Mutations in a minibinder designed against a bacterial SMI1 / KNR4 family protein

Target, an SMI1 / KNR4 family protein or possibly one domain of it: MTLVEQYLEGLKQAYIDNGGEEAWQNLMDTAHGATDADLQALRNRYPQVPESLLDLLRHIDGTYWRDYEKGTVSDLILGADEEMGDYPYYLLSAKQIVATQNEAFDFYADYINREYEEVEIDNRITSDASQLHNWLHFSDCMNNGGTSQLFIDFSPSATGKVGQVVRFLHDPDEMVVIADSFDDYLKMLMKNGYCFVDEMNFE

Starting minibinder, 85 residues: MDERLREIIERHLGAAEFLIDFFEGREGPEDREIYERARALYRLLRDDPGSPIFLPRNRSPEAREVDELFKRIDRYEIGYKGRPR

This is the structural model for those sequences.
Amino acid sequence: MTLVEQYLEGLKQAYIDNGGEEAWQNLMDTAHGATDADLQALRNRYPQVPESLLDLLRHIDGTYWRDYEKGTVSDLILGADEEMGDYPYYLLSAKQIVATQNEAFDFYADYINREYEEVEIDNRITSDASQLHNWLHFSDCMNNGGTSQLFIDFSPSATGKVGQVVRFLHDPDEMVVIADSFDDYLKMLMKNGYCFVDEMNFE
Amino acid sequence: MDERLREIIERHLGAAEFLIDFFEGREGPEDREIYERARALYRLLRDDPGSPIFLPRNRSPEAREVDELFKRIDRYEIGYKGRPR
Repeated sequence: MTLVEQYLEGLKQAYIDNGGEEAWQNLMDTAHGATDADLQALRNRYPQVPESLLDLLRHIDGTYWRDYEKGTVSDLILGADEEMGDYPYYLLSAKQIVATQNEAFDFYADYINREYEEVEIDNRITSDASQLHNWLHFSDCMNNGGTSQLFIDFSPSATGKVGQVVRFLHDPDEMVVIADSFDDYLKMLMKNGYCFVDEMNFE
Repeated sequence: MDERLREIIERHLGAAEFLIDFFEGREGPEDREIYERARALYRLLRDDPGSPIFLPRNRSPEAREVDELFKRIDRYEIGYKGRPR
């Protein structure tokens, strides 16, 4: 069983345990995997994209208000680190990932250049803002009314790791590394028991 | 959670107020849009801060509109802080 299959099986059980069985069934009935063309466009844009992210997108091509033929999906199937607690995150579709390829550079260039002392930036993250074009934006959260985004960073500082997962959090503004790889990020969510799945997420 | 949401609402009130003051009187169409959106957000947050549309994880179409408004304000504020002098 692949890592992604293990993640999704555990997530299904977390949904069921928290009153989300119908929500899970609706997600499975509505969502589908990304097309080969969309996955290829993602590989072309980010040659180092993790195979596990591609595998996840083959099962579910996003949940960030993603319009499928049978309906719009807004299910919260990801989380972040312990600091974010039990707040859940969306998965961007393969198309949404490519469409937001400039997100990191457009908004965080001066932060990455360390132009603002009150913005906390993890030292594993580059101080060369031009490297933000190498960041892959895969997740968003507006939980608690504040913007938070997750990226895969393919151009870290000398103390970072290629493919590390970075979280932006607004208010106070900060950028931190939350995992050494996308695989480790999924394993962290599994190890923490899918704590971002809460009965308040389901109607 | 209610206390954290209240804090975020209060901070967005401050951000909206700043944007209103900063963009008041500017004539560019983008600047006017930002001004009008900031005013709309300010009124919404002031008039009914306890509305269920602000609750975390509310996924109604109305809550989506609020999230998009918060996100737009956040993104402008981020860009403002990040602009070189």

The target site combined aromatic residues, including Trp65, Phe107 and Tyr111, with acidic ones and a loop running from Met142 to Gly146. The binder met it with helix 1, helix 3 and the loop preceding helix 3. All structures and binding outcomes here were computed, and none was measured. Each round began from the working design, the best so far, and mutations were carried forward only where stated.

Round 1 made E77D in helix 3, where Glu77 grazed target His170. Predicted binding was essentially unchanged. Asp77 rested against His170 and hydrogen-bonded to it, but binder Arg59 lost its packing with target Ser74, possibly cancelling the gain.

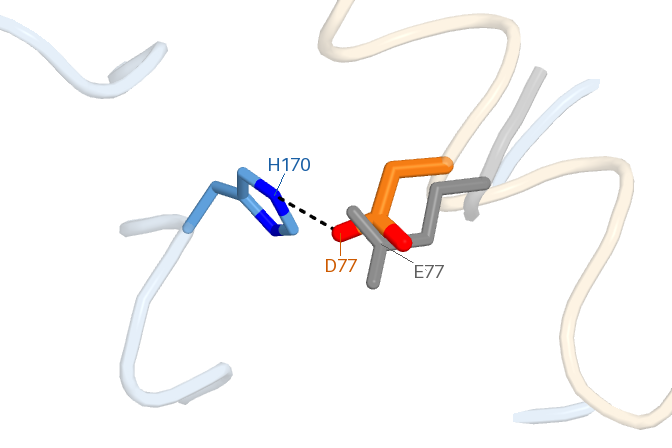
E77D beside target His170, with the old side chain gray, the new one orange and target residues blue. Dashes in these pictures mark polar contacts in a single prediction; a bond that most other predictions lack is treated as absent in the text.

Round 2 tested R59V at a loop arginine that lay against target Ser74 and hydrogen-bonded to its backbone. The variant ranked about the same. Val59 touched target Trp65 instead, and a new salt bridge from binder Arg57 to target Asp75 may have helped compensate.

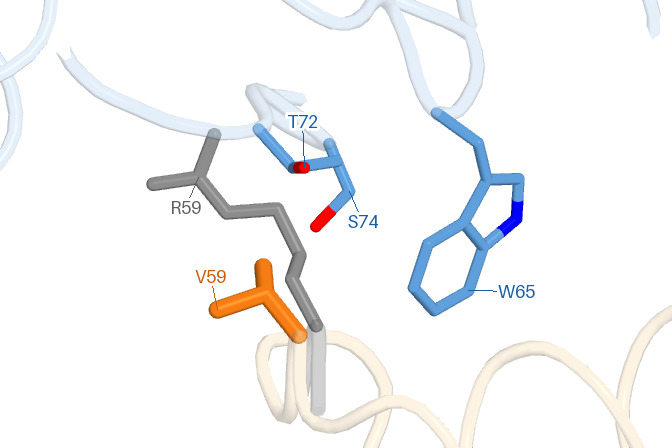
R59V with target Trp65, Thr72 and Ser74, the old binder laid onto the new pose.

In round 3, K81R replaced a helix 3 lysine that touched target Tyr111, paired with Asp173 and bonded through its backbone to Tyr116. Expected affinity held steady. Arg81 lost the Tyr111 packing but kept the polar contacts, suggesting that either positive side chain could serve.

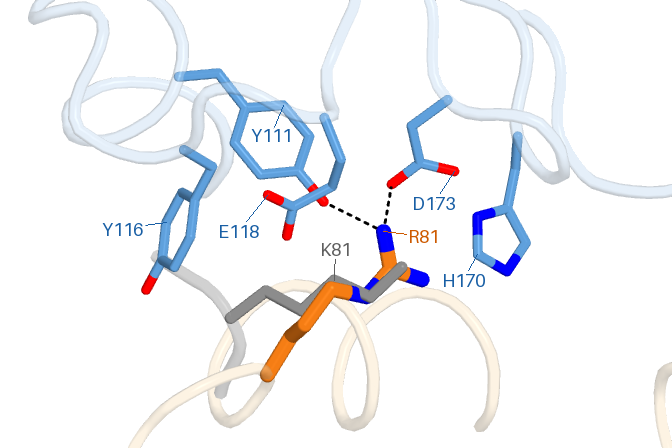
K81R with target Tyr111, Tyr116 and Asp173.

Round 4 combined R64M, D74Q and R75H in helix 3 with G82K just beyond it. Arg64 had leaned on target Trp65, Asp74 had hydrogen-bonded to target Thr147 and His170, and Arg75 had engaged target Glu103 and Phe107. Gly82 had only skimmed the surface around target Tyr111. This was a far poorer predicted binder. It could not be placed reliably, perhaps because polar anchors were removed, though no single mutation could be blamed.

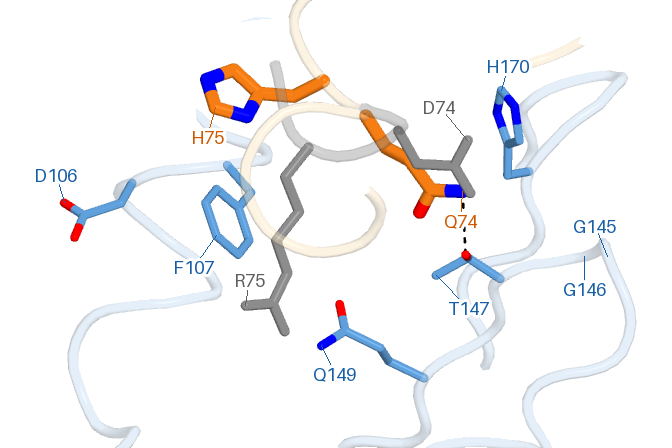
D74Q and R75H with target Phe107, Thr147 and His170.

Round 5 introduced D67H at a helix 3 aspartate without lasting target contact. The mutation was predicted to improve binding and entered the working design. His67 settled against target Asn143, while binder Arg57 gained target Met142 and Met200, and binder Lys81 gained target Tyr116. A larger, mostly neutral ring probably suited this acidic target better than a short carboxylate.

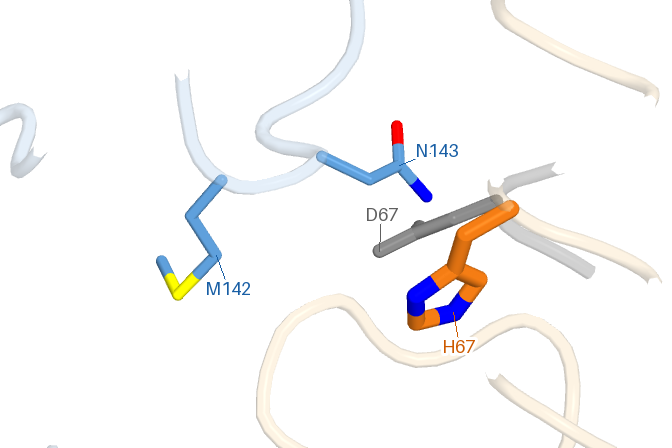
D67H with target Met142 and Asn143.

Round 6 made H12L in helix 1, where His12 by then had no persistent partner. The variant ranked worse. Leu12 only brushed target Gly145, the binder shifted, and packing was lost from Arg11 to target Asp171 and from Ile78 to target His170. The cost therefore seemed indirect.

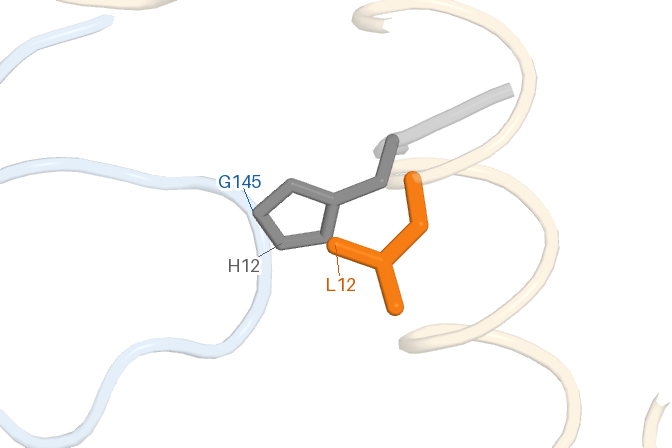
H12L with target Gly145, the old binder laid onto the new pose.

Round 7 tried A15K at a helix 1 alanine with no regular contact. Predicted affinity hardly moved. Lys15 reached toward target Gly146, His170 and Asp171, apparently too loosely for its charge to help.

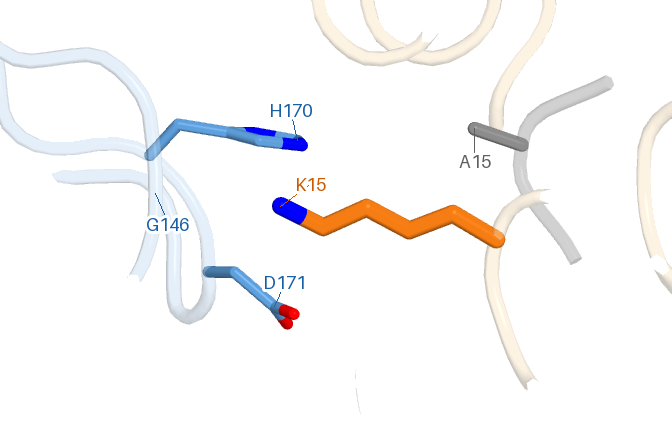
A15K with target Gly146, His170 and Asp171.

Round 8 brought together R59P, R64M, F70A and R75P. Arg59 had contacted target Trp65 and Ser74, Arg64 shared Trp65, and Phe70 in helix 3 touched target Asn143. Arg75 lay on target Phe107 and paired with Glu103 and Asp140. The set was expected to reduce affinity greatly. No dependable binding arrangement emerged, plausibly because contacting side chains were lost and proline disturbed helix 3.

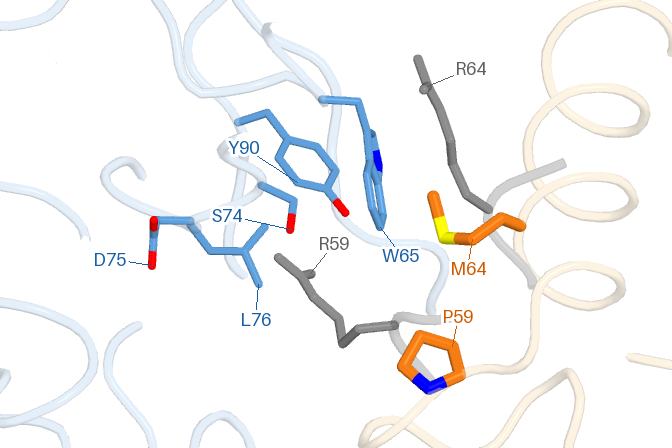
R59P and R64M with target Trp65 and Ser74, the variant laid onto the earlier pose.

In round 9, R72M changed a helix 3 arginine that held no steady contact. The ranking stayed level. Met72 found no partner either, and although the binder shifted and traded contacts elsewhere, the arginine appeared dispensable in this design.

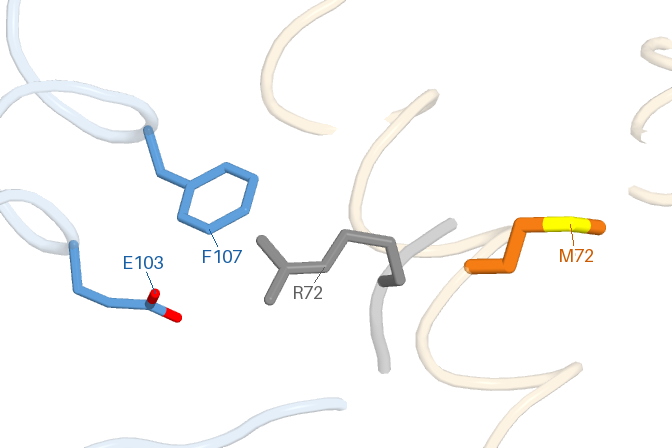
R72M with target Glu103 and Phe107.

Round 10 made P56Y at a loop proline resting on target Met142 and Asn144. It was predicted to impair binding. Tyr56 touched target Met142, Met200 and Asn201, but the binder moved, its Arg57 left both methionines and its Arg11 stopped packing against target Asp171. The bulky ring may have displaced its neighbor.

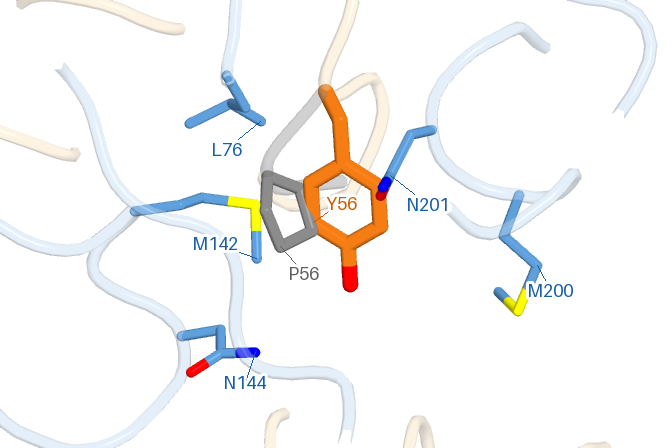
P56Y with target Met142, Asn144, Met200 and Asn201, the old binder laid onto the new pose.

Round 11 combined R57L, F70L, R75F and R85P. Arg57 had touched target Met142 and Met200 and hydrogen-bonded to Asn201. Phe70 had met target Asn143, Arg75 had engaged target Glu103, Asp140 and Phe107, and terminal Arg85 had no stable partner. The result was a better predicted binder, and all four mutations were kept. Leu57 retained target Met142, Leu70 met target Asn144, Phe75 lay against target Phe107, Tyr108 and Gln149, and Pro85 stayed free. Binder Arg64 added a hydrogen bond to the target Trp65 backbone and a salt bridge to target Asp67. Nonpolar packing may have outweighed the lost salt bridges, but the mutations' contributions were not separated.

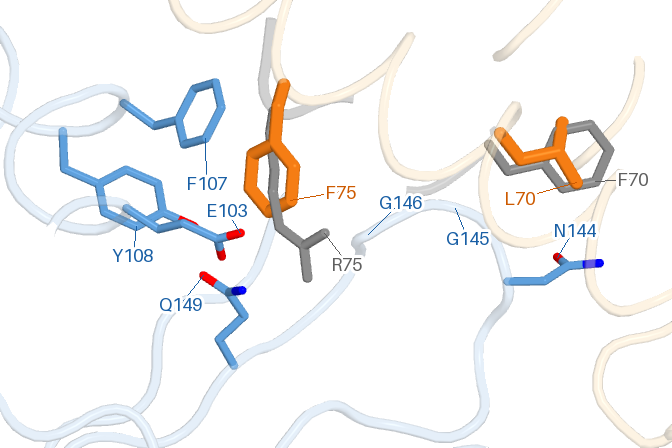
R75F and F70L with target Phe107, Tyr108, Asn144 and Gln149.

Round 12 applied F75L to the ring now touching target Phe107, Tyr108 and Gln149. This was expected to enhance affinity and was carried forward. Leu75 nestled against target Phe107 and Thr147, suggesting that a smaller hydrophobic side chain fitted the space more comfortably.

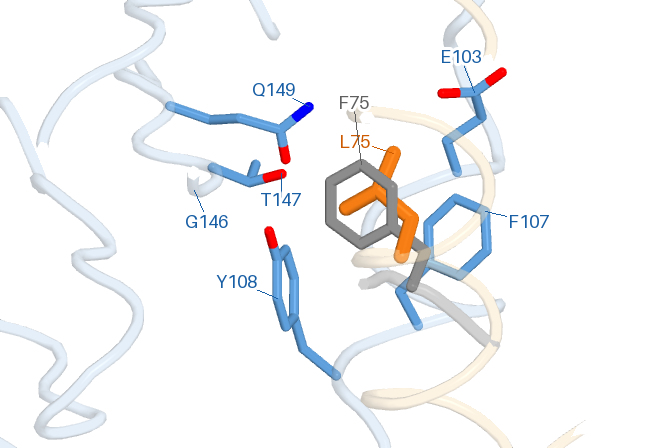
F75L with target Phe107, Tyr108, Thr147 and Gln149.

Round 13 made L5N, R59K, R72S and L75R. Leu5 in helix 1 had no regular contact, whereas Arg59 lay along target Trp65, Ser74 and Leu76 and bonded to the Ser74 and Asn201 backbones. Arg72 now paired with target Glu103, and Leu75 touched target Phe107 and Thr147. The variant ranked far worse. Lys59 kept only glancing contacts, Asn5 and Ser72 had no steady ones, and Arg75 took over Glu103 while touching Phe107. Binder Arg11 lost its polar links to target Gly145, His170 and Asp171. These scattered losses probably acted together.

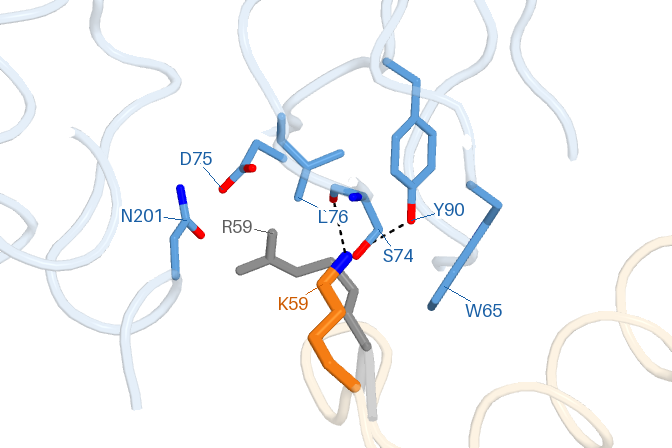
R59K with target Trp65, Ser74, Leu76 and Asn201.

Round 14 tested R72D alone, at the arginine paired with target Glu103. It was predicted to impair binding severely. The variant had no reliable placement, and repulsion between Asp72 and Glu103 was a likely cause. Methionine had been tolerated here before the salt bridge formed, so the added negative charge may have mattered as well as the lost pairing.

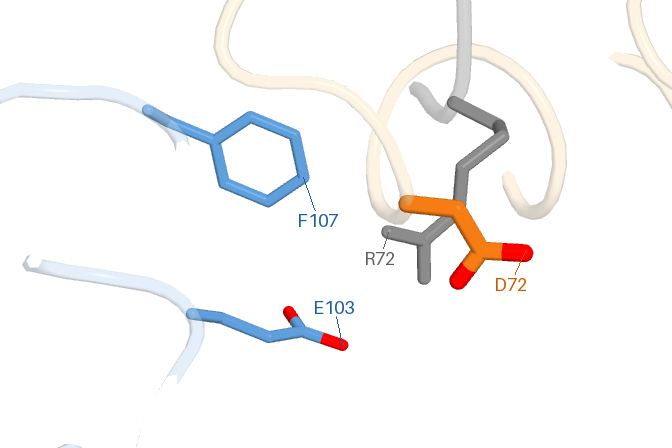
R72D with target Glu103 and Phe107, the variant laid onto the earlier pose.

Round 15 combined P56L, R64H, R72N and L75Y. Pro56 had touched target Met142, Arg64 had held target Trp65 and Asp67, Arg72 had paired with target Glu103, and Leu75 had met target Phe107 and Thr147. A much poorer predicted binder resulted. His64 contacted target Tyr64 and Trp65, but Leu56 and Asn72 scarcely reached the target and Tyr75 made no lasting contact. The binder shifted, pulling its Arg59 off Trp65 and Ser74. Lost salt bridges and extra bulk at position 75 could both have contributed.

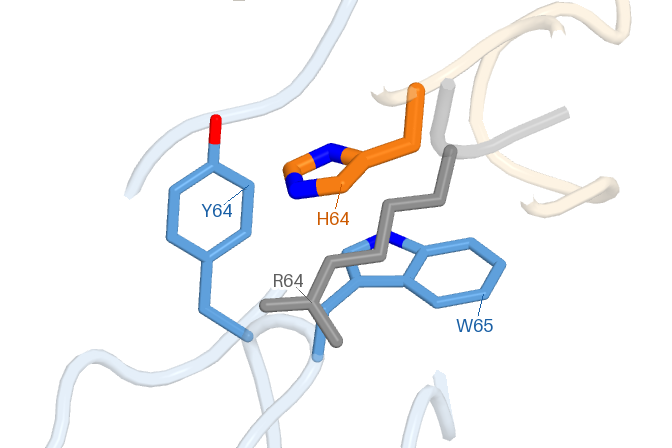
R64H with target Tyr64 and Trp65, the old binder laid onto the new pose.

The best design overall came from round 12, carried R57L, D67H, F70L, R75L and R85P, and ranked far better than the start.

Final sequence: MDERLREIIERHLGAAEFLIDFFEGREGPEDREIYERARALYRLLRDDPGSPIFLPLNRSPEAREVHELLKRIDLYEIGYKGRPP

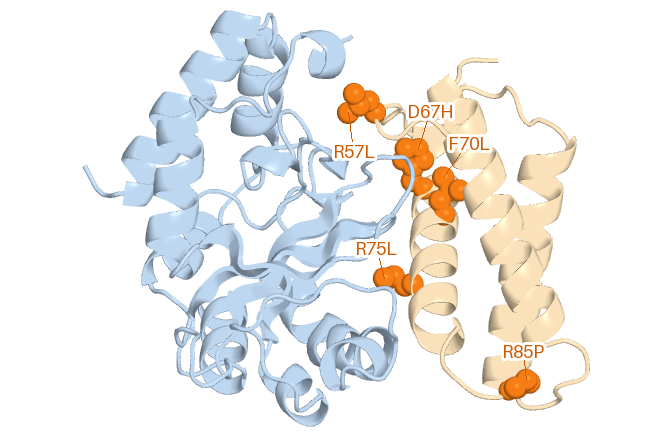
The final complex, with the target pale blue, the binder pale orange and side chains differing from the start as orange spheres.

The predictions favored a helix 3 with a hydrophobic center: a compact Leu75 against target Phe107 and Thr147, and Ile78 among target Tyr108, Tyr111, Phe168 and His170. Positive side chains surrounded it, with binder Arg11, Arg64, Lys71, Arg72 and Lys81 pairing with target Asp171, Asp67, Asp140, Glu103 and Asp173, respectively. The roles of Arg11, Lys71 and Ile78 rested on modelled contacts alone. Near target Met142, the predictions preferred histidine to aspartate at binder position 67 and proline to tyrosine at 56. Binder Arg59 ended up bonded to the target backbone, although valine had been tolerated earlier. They disfavored aspartate at binder position 72, leucine at 12, and combinations that replaced Arg59 or Arg64 along with other interface residues.